Interviewer: The target is protein TusB from Cronobacter sakazakii: MLYTLSRSPWQVDIHALLRLVRSGDDILLMQNGVVAALHDSRYVAVLLASPARVVALENDVEARGLVAQISSSIDTISYTEFVNLTVKHASQMAW

The starting nanobody, numbered sequentially along its chain, is: EVQLVESGGGLVKPGGSLRLSCAASGFTLSDYIMAWFRQAPGKEREFVSAIQLDGSTRYARSVKGRFTISRDNAKNSLYLQMNSLRAEDTAVYYCAAIETYPSPFSTDPEVYWGQGTLVTVSS

Modelled complex:
């Protein structure tokens, strides 16, 4: 499953997400969701501890001026890599 | 209420091994996602490893194949076996417990941290 987080992390049910994700899933942070990847954020520790790989869309990070503040434990990905994630997974869910 | 106490840190030569322990009290460890994080001086806290409620594990790329996370539910304890240690592994290691259910007082995920145990890898 590909999970997409496009809203700020305090606006979404992260507890439910943690209960649903499994090994082999990906979590993509996009739009305002990229603030969950800030290295000082309590949300980044929560997401990194999940069984899913966590990535952030680089264009959305750059558009918000957050490049230097993104946790080094989270990869940023291009739009091309985002398309590859949508092909890798049979389904996706906007969280 | 929730308390995590790390132990087992110390000075070790490159290529050596250490086993870290984290004793949990005030909760049943198997009801939480349990994780190890580490922080080197002047750096951000970084993810090391996690063990899920179902026992599945995940590792940072830098430690995969060298570190093994495990838990002992009877002792309510989390472990990190660290082998083939490198200078880059020098850090304070933190045990973490992550809630997967909301509390009555917060909709945000709660993370409970231990005090940390220092691992120094040096000649």
């Amino acid at each position: 499953m590909l999970y997409t987080l496009s809203r700020s992390p305090w606006q979404v049910d992260i507890h439910a997400l943690l209960r649903l994700v499994r090994s082999g899933d990906d979590i993509l942070l996009m739009q305002n969701g990229v603030v969950a990847a800030l290295h000082d954020s309590r949300y980044v520790a929560v997401l990194l501890a999940s069984p899913a790989r966590v990535v952030a869309l680089e264009n959305d990070v750059e558009a918000r001026g957050l490049v230097a503040q993104i946790s080094s434990s989270i990869d940023t990905i291009s739009y091309t890599e985002f398309v590859n994630l949508t092909v890798k997974h049979a389904s996706q869910m906007a969280w | 209420e929730v308390q995590l106490v790390e132990s087992g840190g110390g000075l070790v030569k490159p290529g050596g091994s250490l086993r870290l322990s984290c004793a949990a009290s005030g909760f049943t460890l198997s009801d939480y996602i349990m994780a190890w994080f580490r922080q080197a001086p002047g750096k951000e806290r970084e993810f090391v490893s996690a063990i899920q409620l179902d026992g599945s594990t995940r590792y940072a790329r830098s430690v995969k194949g060298r570190f093994t996370i495990s838990r002992d539910n009877a002792k309510n304890s989390l472990y990190l076996q660290m082998n083939s240690l490198r200078a880059e592994d020098t850090a304070v290691y933190y045990c973490a417990a992550i809630e997967t259910y909301p509390s009555p007082f917060s909709t945000d995920p709660e993370v409970y941290w231990g005090q940390g145990t220092l691992v120094t890898v040096s000649s």

All structures and changes in binding discussed here are predictions, not measurements.

What happens with R58K in the binder's CDR2, plus T100I and P102G in CDR3?

Designer: The modelled interface improves, and this mutant becomes the current lead. K58 keeps arginine's hydrogen bonds to the backbone of target L48 and S50 and also reaches that of A52. I100 retains a backbone hydrogen bond to target R19 while adding packing against L18 and R19. G102 largely gives up proline's contact with target H15. Since the mutations arrive together, none can take sole credit.

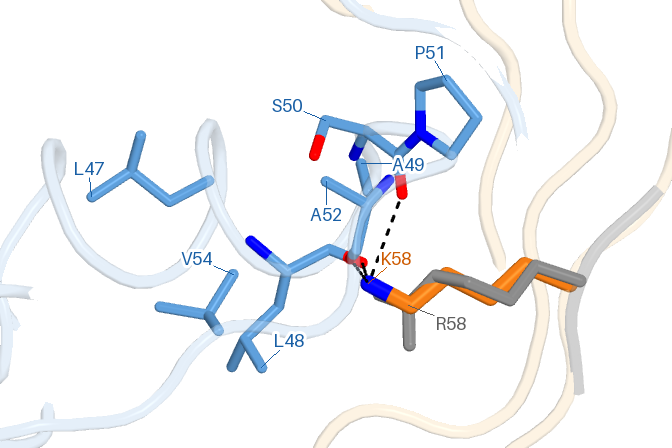
R58K beside target L48, S50, P51 and A52, with the old side chain gray, the new one orange and target residues blue. The close-ups each come from a single predicted structure, whose polar contacts are dashed; the text goes by what most predictions agree on, which may be fewer bonds.

Interviewer: What about S106R in CDR3?

Designer: It is predicted to be harmless but no help, so the lead stays. Serine only grazes target H15. R106 hydrogen-bonds to that residue through its backbone, which makes no direct use of the added charge.

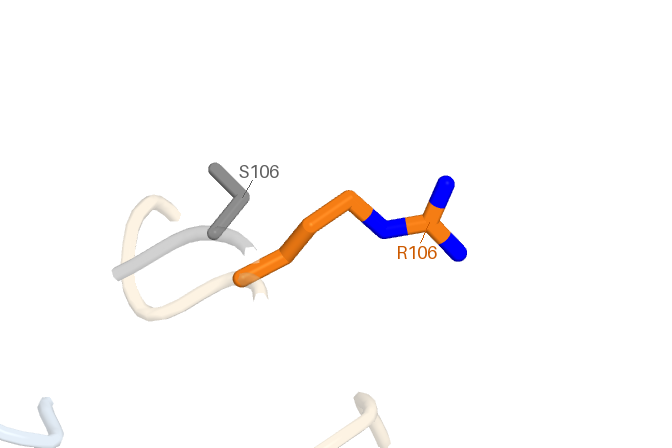
S106R, with no target residue near enough to be drawn.

Interviewer: And Q52W in CDR2, with I98Y and S106H in CDR3?

Designer: That combination is computed to be highly unfavorable and is dropped. In the lead, Q52 hydrogen-bonds to the backbone of target A49 and rests against P51, while binder I98 sits against target V46 and A49. The mutant cannot be placed reliably, so its contacts are unknown. Larger rings may crowd this patch.

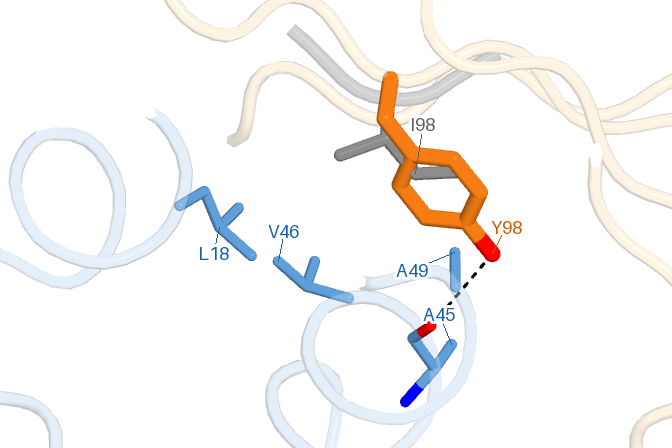
I98Y with target L18, A45, V46 and A49.

Interviewer: How does P109W in CDR3 fare?

Designer: The modelled interface holds level, and proline stays. Tryptophan covers target Y43 and V46, as proline does, and also meets H15 and R42. Binder F105 and T107 gain contacts along target W10 to V12, but binder D108 loses its salt bridge to target R42 and hydrogen bond to Y43. The gains and losses plausibly cancel.

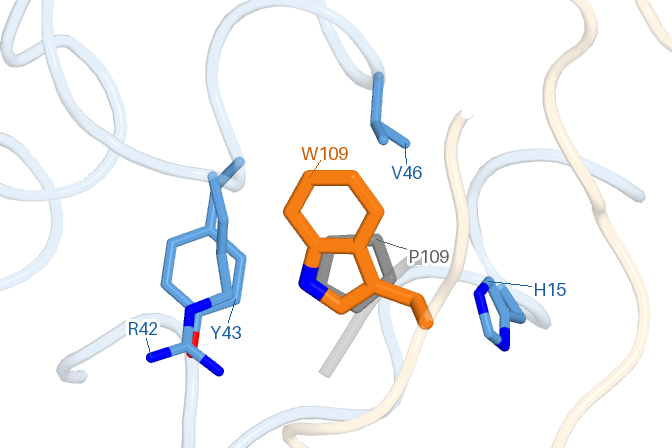
P109W with target H15, R42, Y43 and V46.

Interviewer: Suppose CDR3 takes E99L, I100E and Y101E.

Designer: The set is computed to be neutral and is not kept. L99 gains a backbone hydrogen bond to target H15, but the new glutamates hardly reach the target, giving up packing on its L18 and R19. Binder E110 takes over from D108 in pairing with target R42. Placing acids near target R19 does not produce a salt bridge to it.

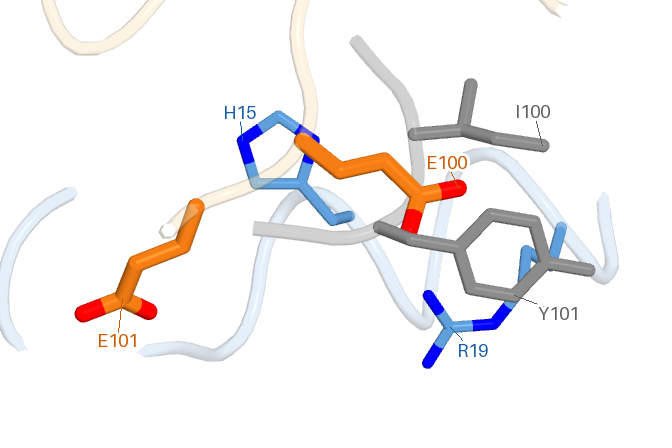
I100E and Y101E near target H15 and R19, with the old binder laid onto the new pose.

Interviewer: What of A35I in CDR1, together with Q52M and I100E?

Designer: The modelled interface deteriorates sharply, so the lead stands. No dependable bound structure emerges. Methionine cannot donate glutamine's hydrogen bond to the backbone of target A49, and isoleucine adds bulk where binder A35 just brushes that same residue. I100E is tolerated in the previous mutant, which points suspicion toward the other mutations.

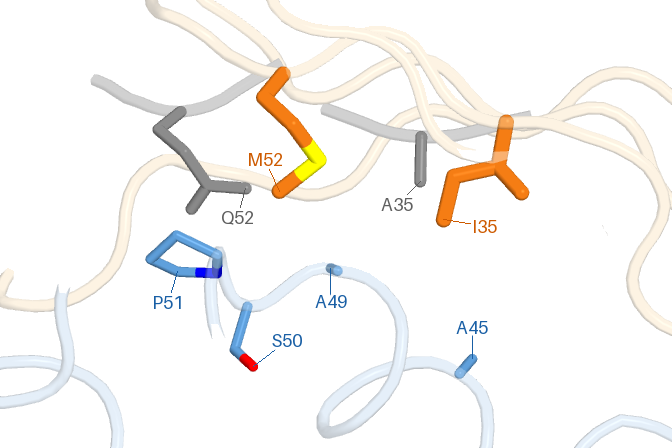
Q52M and A35I with target A45, A49, S50 and P51.

Interviewer: What does E99D do alone?

Designer: It is predicted to be harmless, with no gain to carry forward. Glutamate only skims target H15 and L18, and the shorter aspartate skims H15, so this side chain probably contributes little.

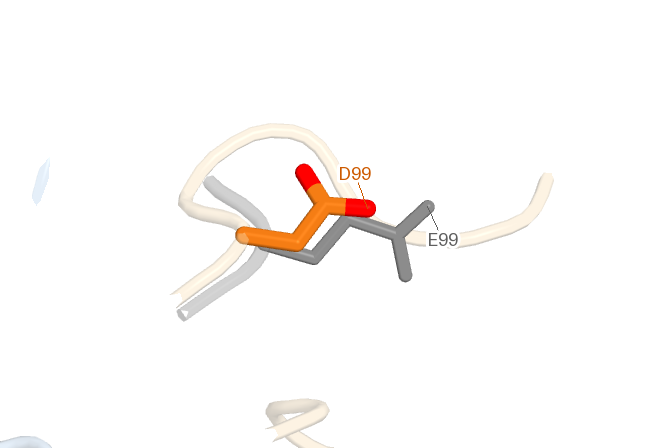
E99D, with no target residue within drawing range.

Interviewer: And A35F and Q52L, with T107F in CDR3?

Designer: They are predicted to be very harmful and are discarded. In the lead, T107 hydrogen-bonds to the backbone of target W10 and leans on V12. The mutations remove polar groups from both 52 and 107 and enlarge 35, leaving no trustworthy placement. Each severe loss so far replaces Q52, suggesting that its amide matters, though it never changes alone.

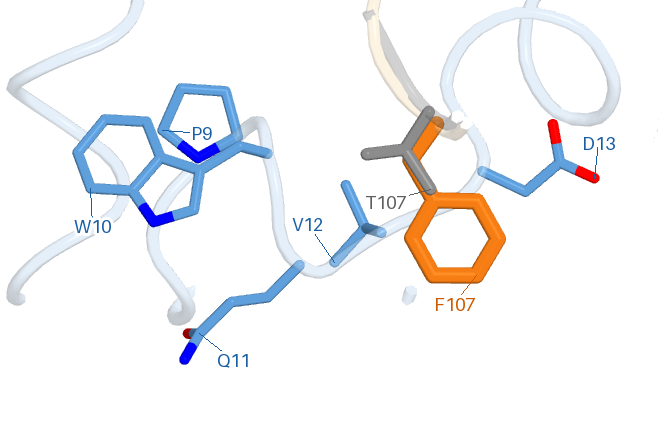
T107F beside the target stretch from P9 to D13.

Interviewer: What comes of K58N?

Designer: It is computed to be unfavorable, and lysine stays. Asparagine still bonds to the backbone of target S50, but loses L48, A52 and the packing against P51. Binder D108 also loses its salt bridge. Lysine's length and positive tip probably suit the backbone carbonyls where this target helix ends.

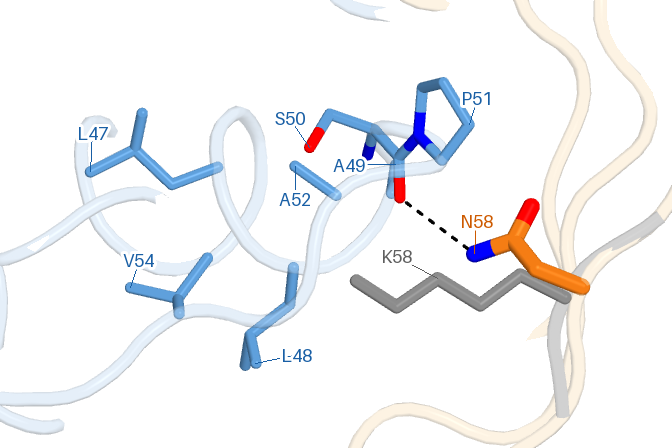
K58N with target L48, S50, P51 and A52.

Interviewer: How about T107V?

Designer: The modelled interface is essentially unchanged, so threonine remains. Valine has a similar shape without the hydroxyl, and it packs against target W10 instead of hydrogen-bonding to its backbone. That bond therefore looks dispensable.

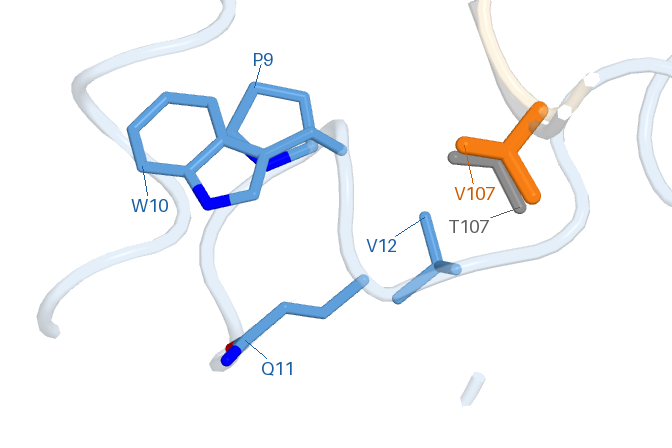
T107V with target P9, W10, Q11 and V12.

Interviewer: What if I100T and G102P are combined with D108N?

Designer: Together they are predicted to be harmless, and the lead is unchanged. T100 loses packing on target L18 and R19, while P102 regains it on H15. N108 keeps the hydrogen bond to target Y43 but cannot form the salt bridge to R42, which binder E110 supplies instead. Undoing the earlier mutations at 100 and 102 costs little here, hinting that K58 matters more.

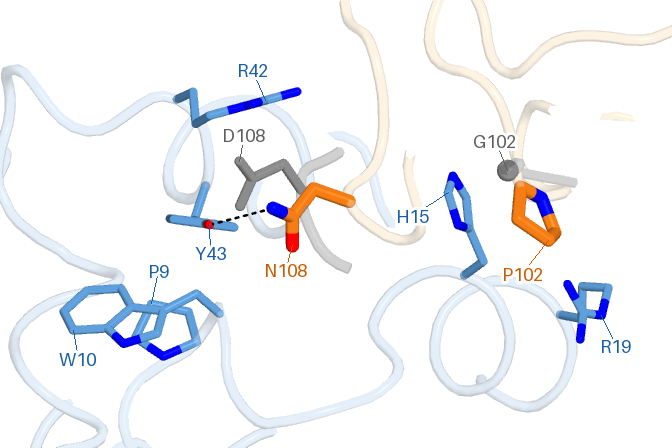
D108N and G102P with target H15, R19, R42 and Y43.

Interviewer: And D108L by itself?

Designer: That mutation is predicted to be helpful and joins the current lead. Leucine gives up aspartate's salt bridge and hydrogen bond, and instead nestles against target I14, R42 and Y43. Nearby, binder P109 trades target Y43 for L18, and the backbone of binder S106 bonds to target H15. Despite the arginine, this site seems to prefer nonpolar packing, perhaps because an exposed salt bridge must compete with water.

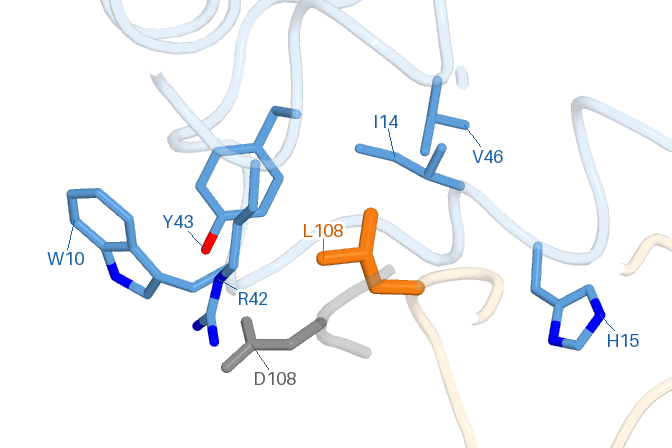
D108L among target I14, H15, R42, Y43 and V46.

Interviewer: What does L108F do at the same position?

Designer: The modelled interface improves slightly, making this the current lead. Phenylalanine keeps leucine's partners and extends to target V46, so the ring appears to cover the patch more fully. Binder I98 loses contact with target A49, and binder P109 with target I14, which may limit the gain.

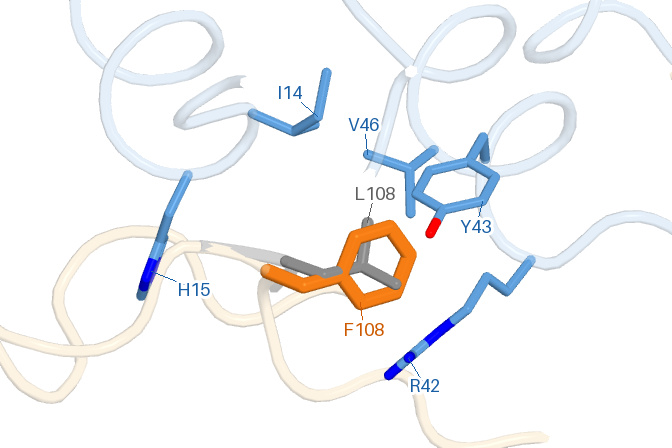
L108F among target I14, H15, R42, Y43 and V46.

Interviewer: How do G102P, F105Y and F108N fare together in CDR3?

Designer: They are computed to be unfavorable and are left behind. N108 hydrogen-bonds and packs with target Y43 but lacks the ring's reach to I14, R42 and V46. P102 meets target H15, yet the backbone bonds from binder E99, I100 and S106 to that histidine disappear. Neither residue at 105 makes a lasting contact. Lost packing at 108 is a likely cause, though it is not isolated.

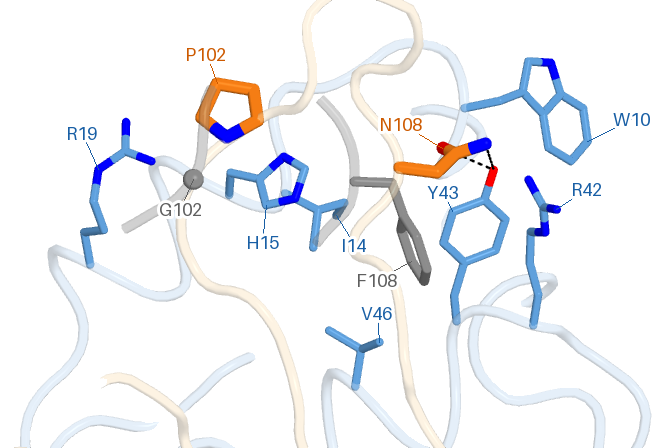
F108N and G102P with target I14, H15, R42, Y43 and V46.

Interviewer: And G102Y?

Designer: The modelled interface neither improves nor deteriorates, so glycine stays. Tyrosine lies against target R19, which glycine scarcely reaches, but binder I100 loses its backbone bond to target H15. Other contacts shift both ways, with no evident net benefit.

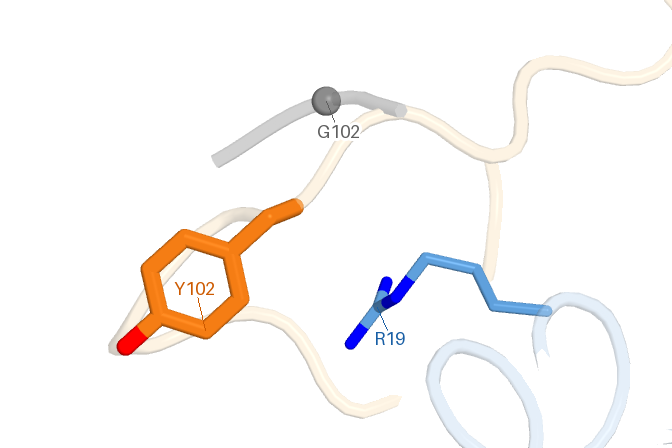
G102Y beside target R19, with the old binder laid onto the new pose.

Interviewer: Which design is best overall?

Designer: The one carrying R58K, T100I, P102G and D108F. Its predicted binding is far better than that of the start, and its interface is modelled with confidence. Its sequence is: EVQLVESGGGLVKPGGSLRLSCAASGFTLSDYIMAWFRQAPGKEREFVSAIQLDGSTKYARSVKGRFTISRDNAKNSLYLQMNSLRAEDTAVYYCAAIEIYGSPFSTFPEVYWGQGTLVTVSS

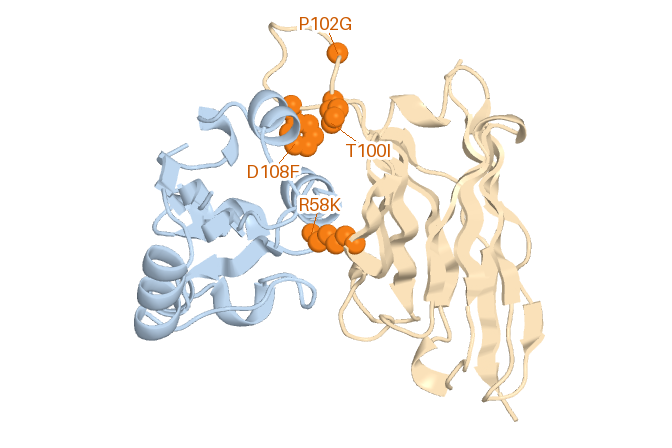
The whole final complex, with the target pale blue, the binder pale orange and side chains that differ from the start as orange spheres.

Interviewer: What does this target want from a binder?

Designer: The predictions favor a large hydrophobic side chain at binder 108, phenylalanine slightly ahead of leucine, against target I14, R42, Y43 and V46. At 58 they favor a long, positive hydrogen-bond donor such as lysine, reaching the backbone of target L48, S50 and A52. Glutamine at 52 looks worth keeping for its bond to target A49.

Around these, the CDR3 backbone bonds to target H15 and R19, and binder I100 and P109 meet target L18. Framework residues F37, F47 and W113 cover target A45 and L48, while binder E44 and R61 pair with target S72 and D75, though these framework positions are untested.

The predictions argue against asparagine at 58, small polar residues at 108, and combinations that make 52 hydrophobic while enlarging 35 or 98. Extra bulk at 102, 106 or 109 brings no computed gain.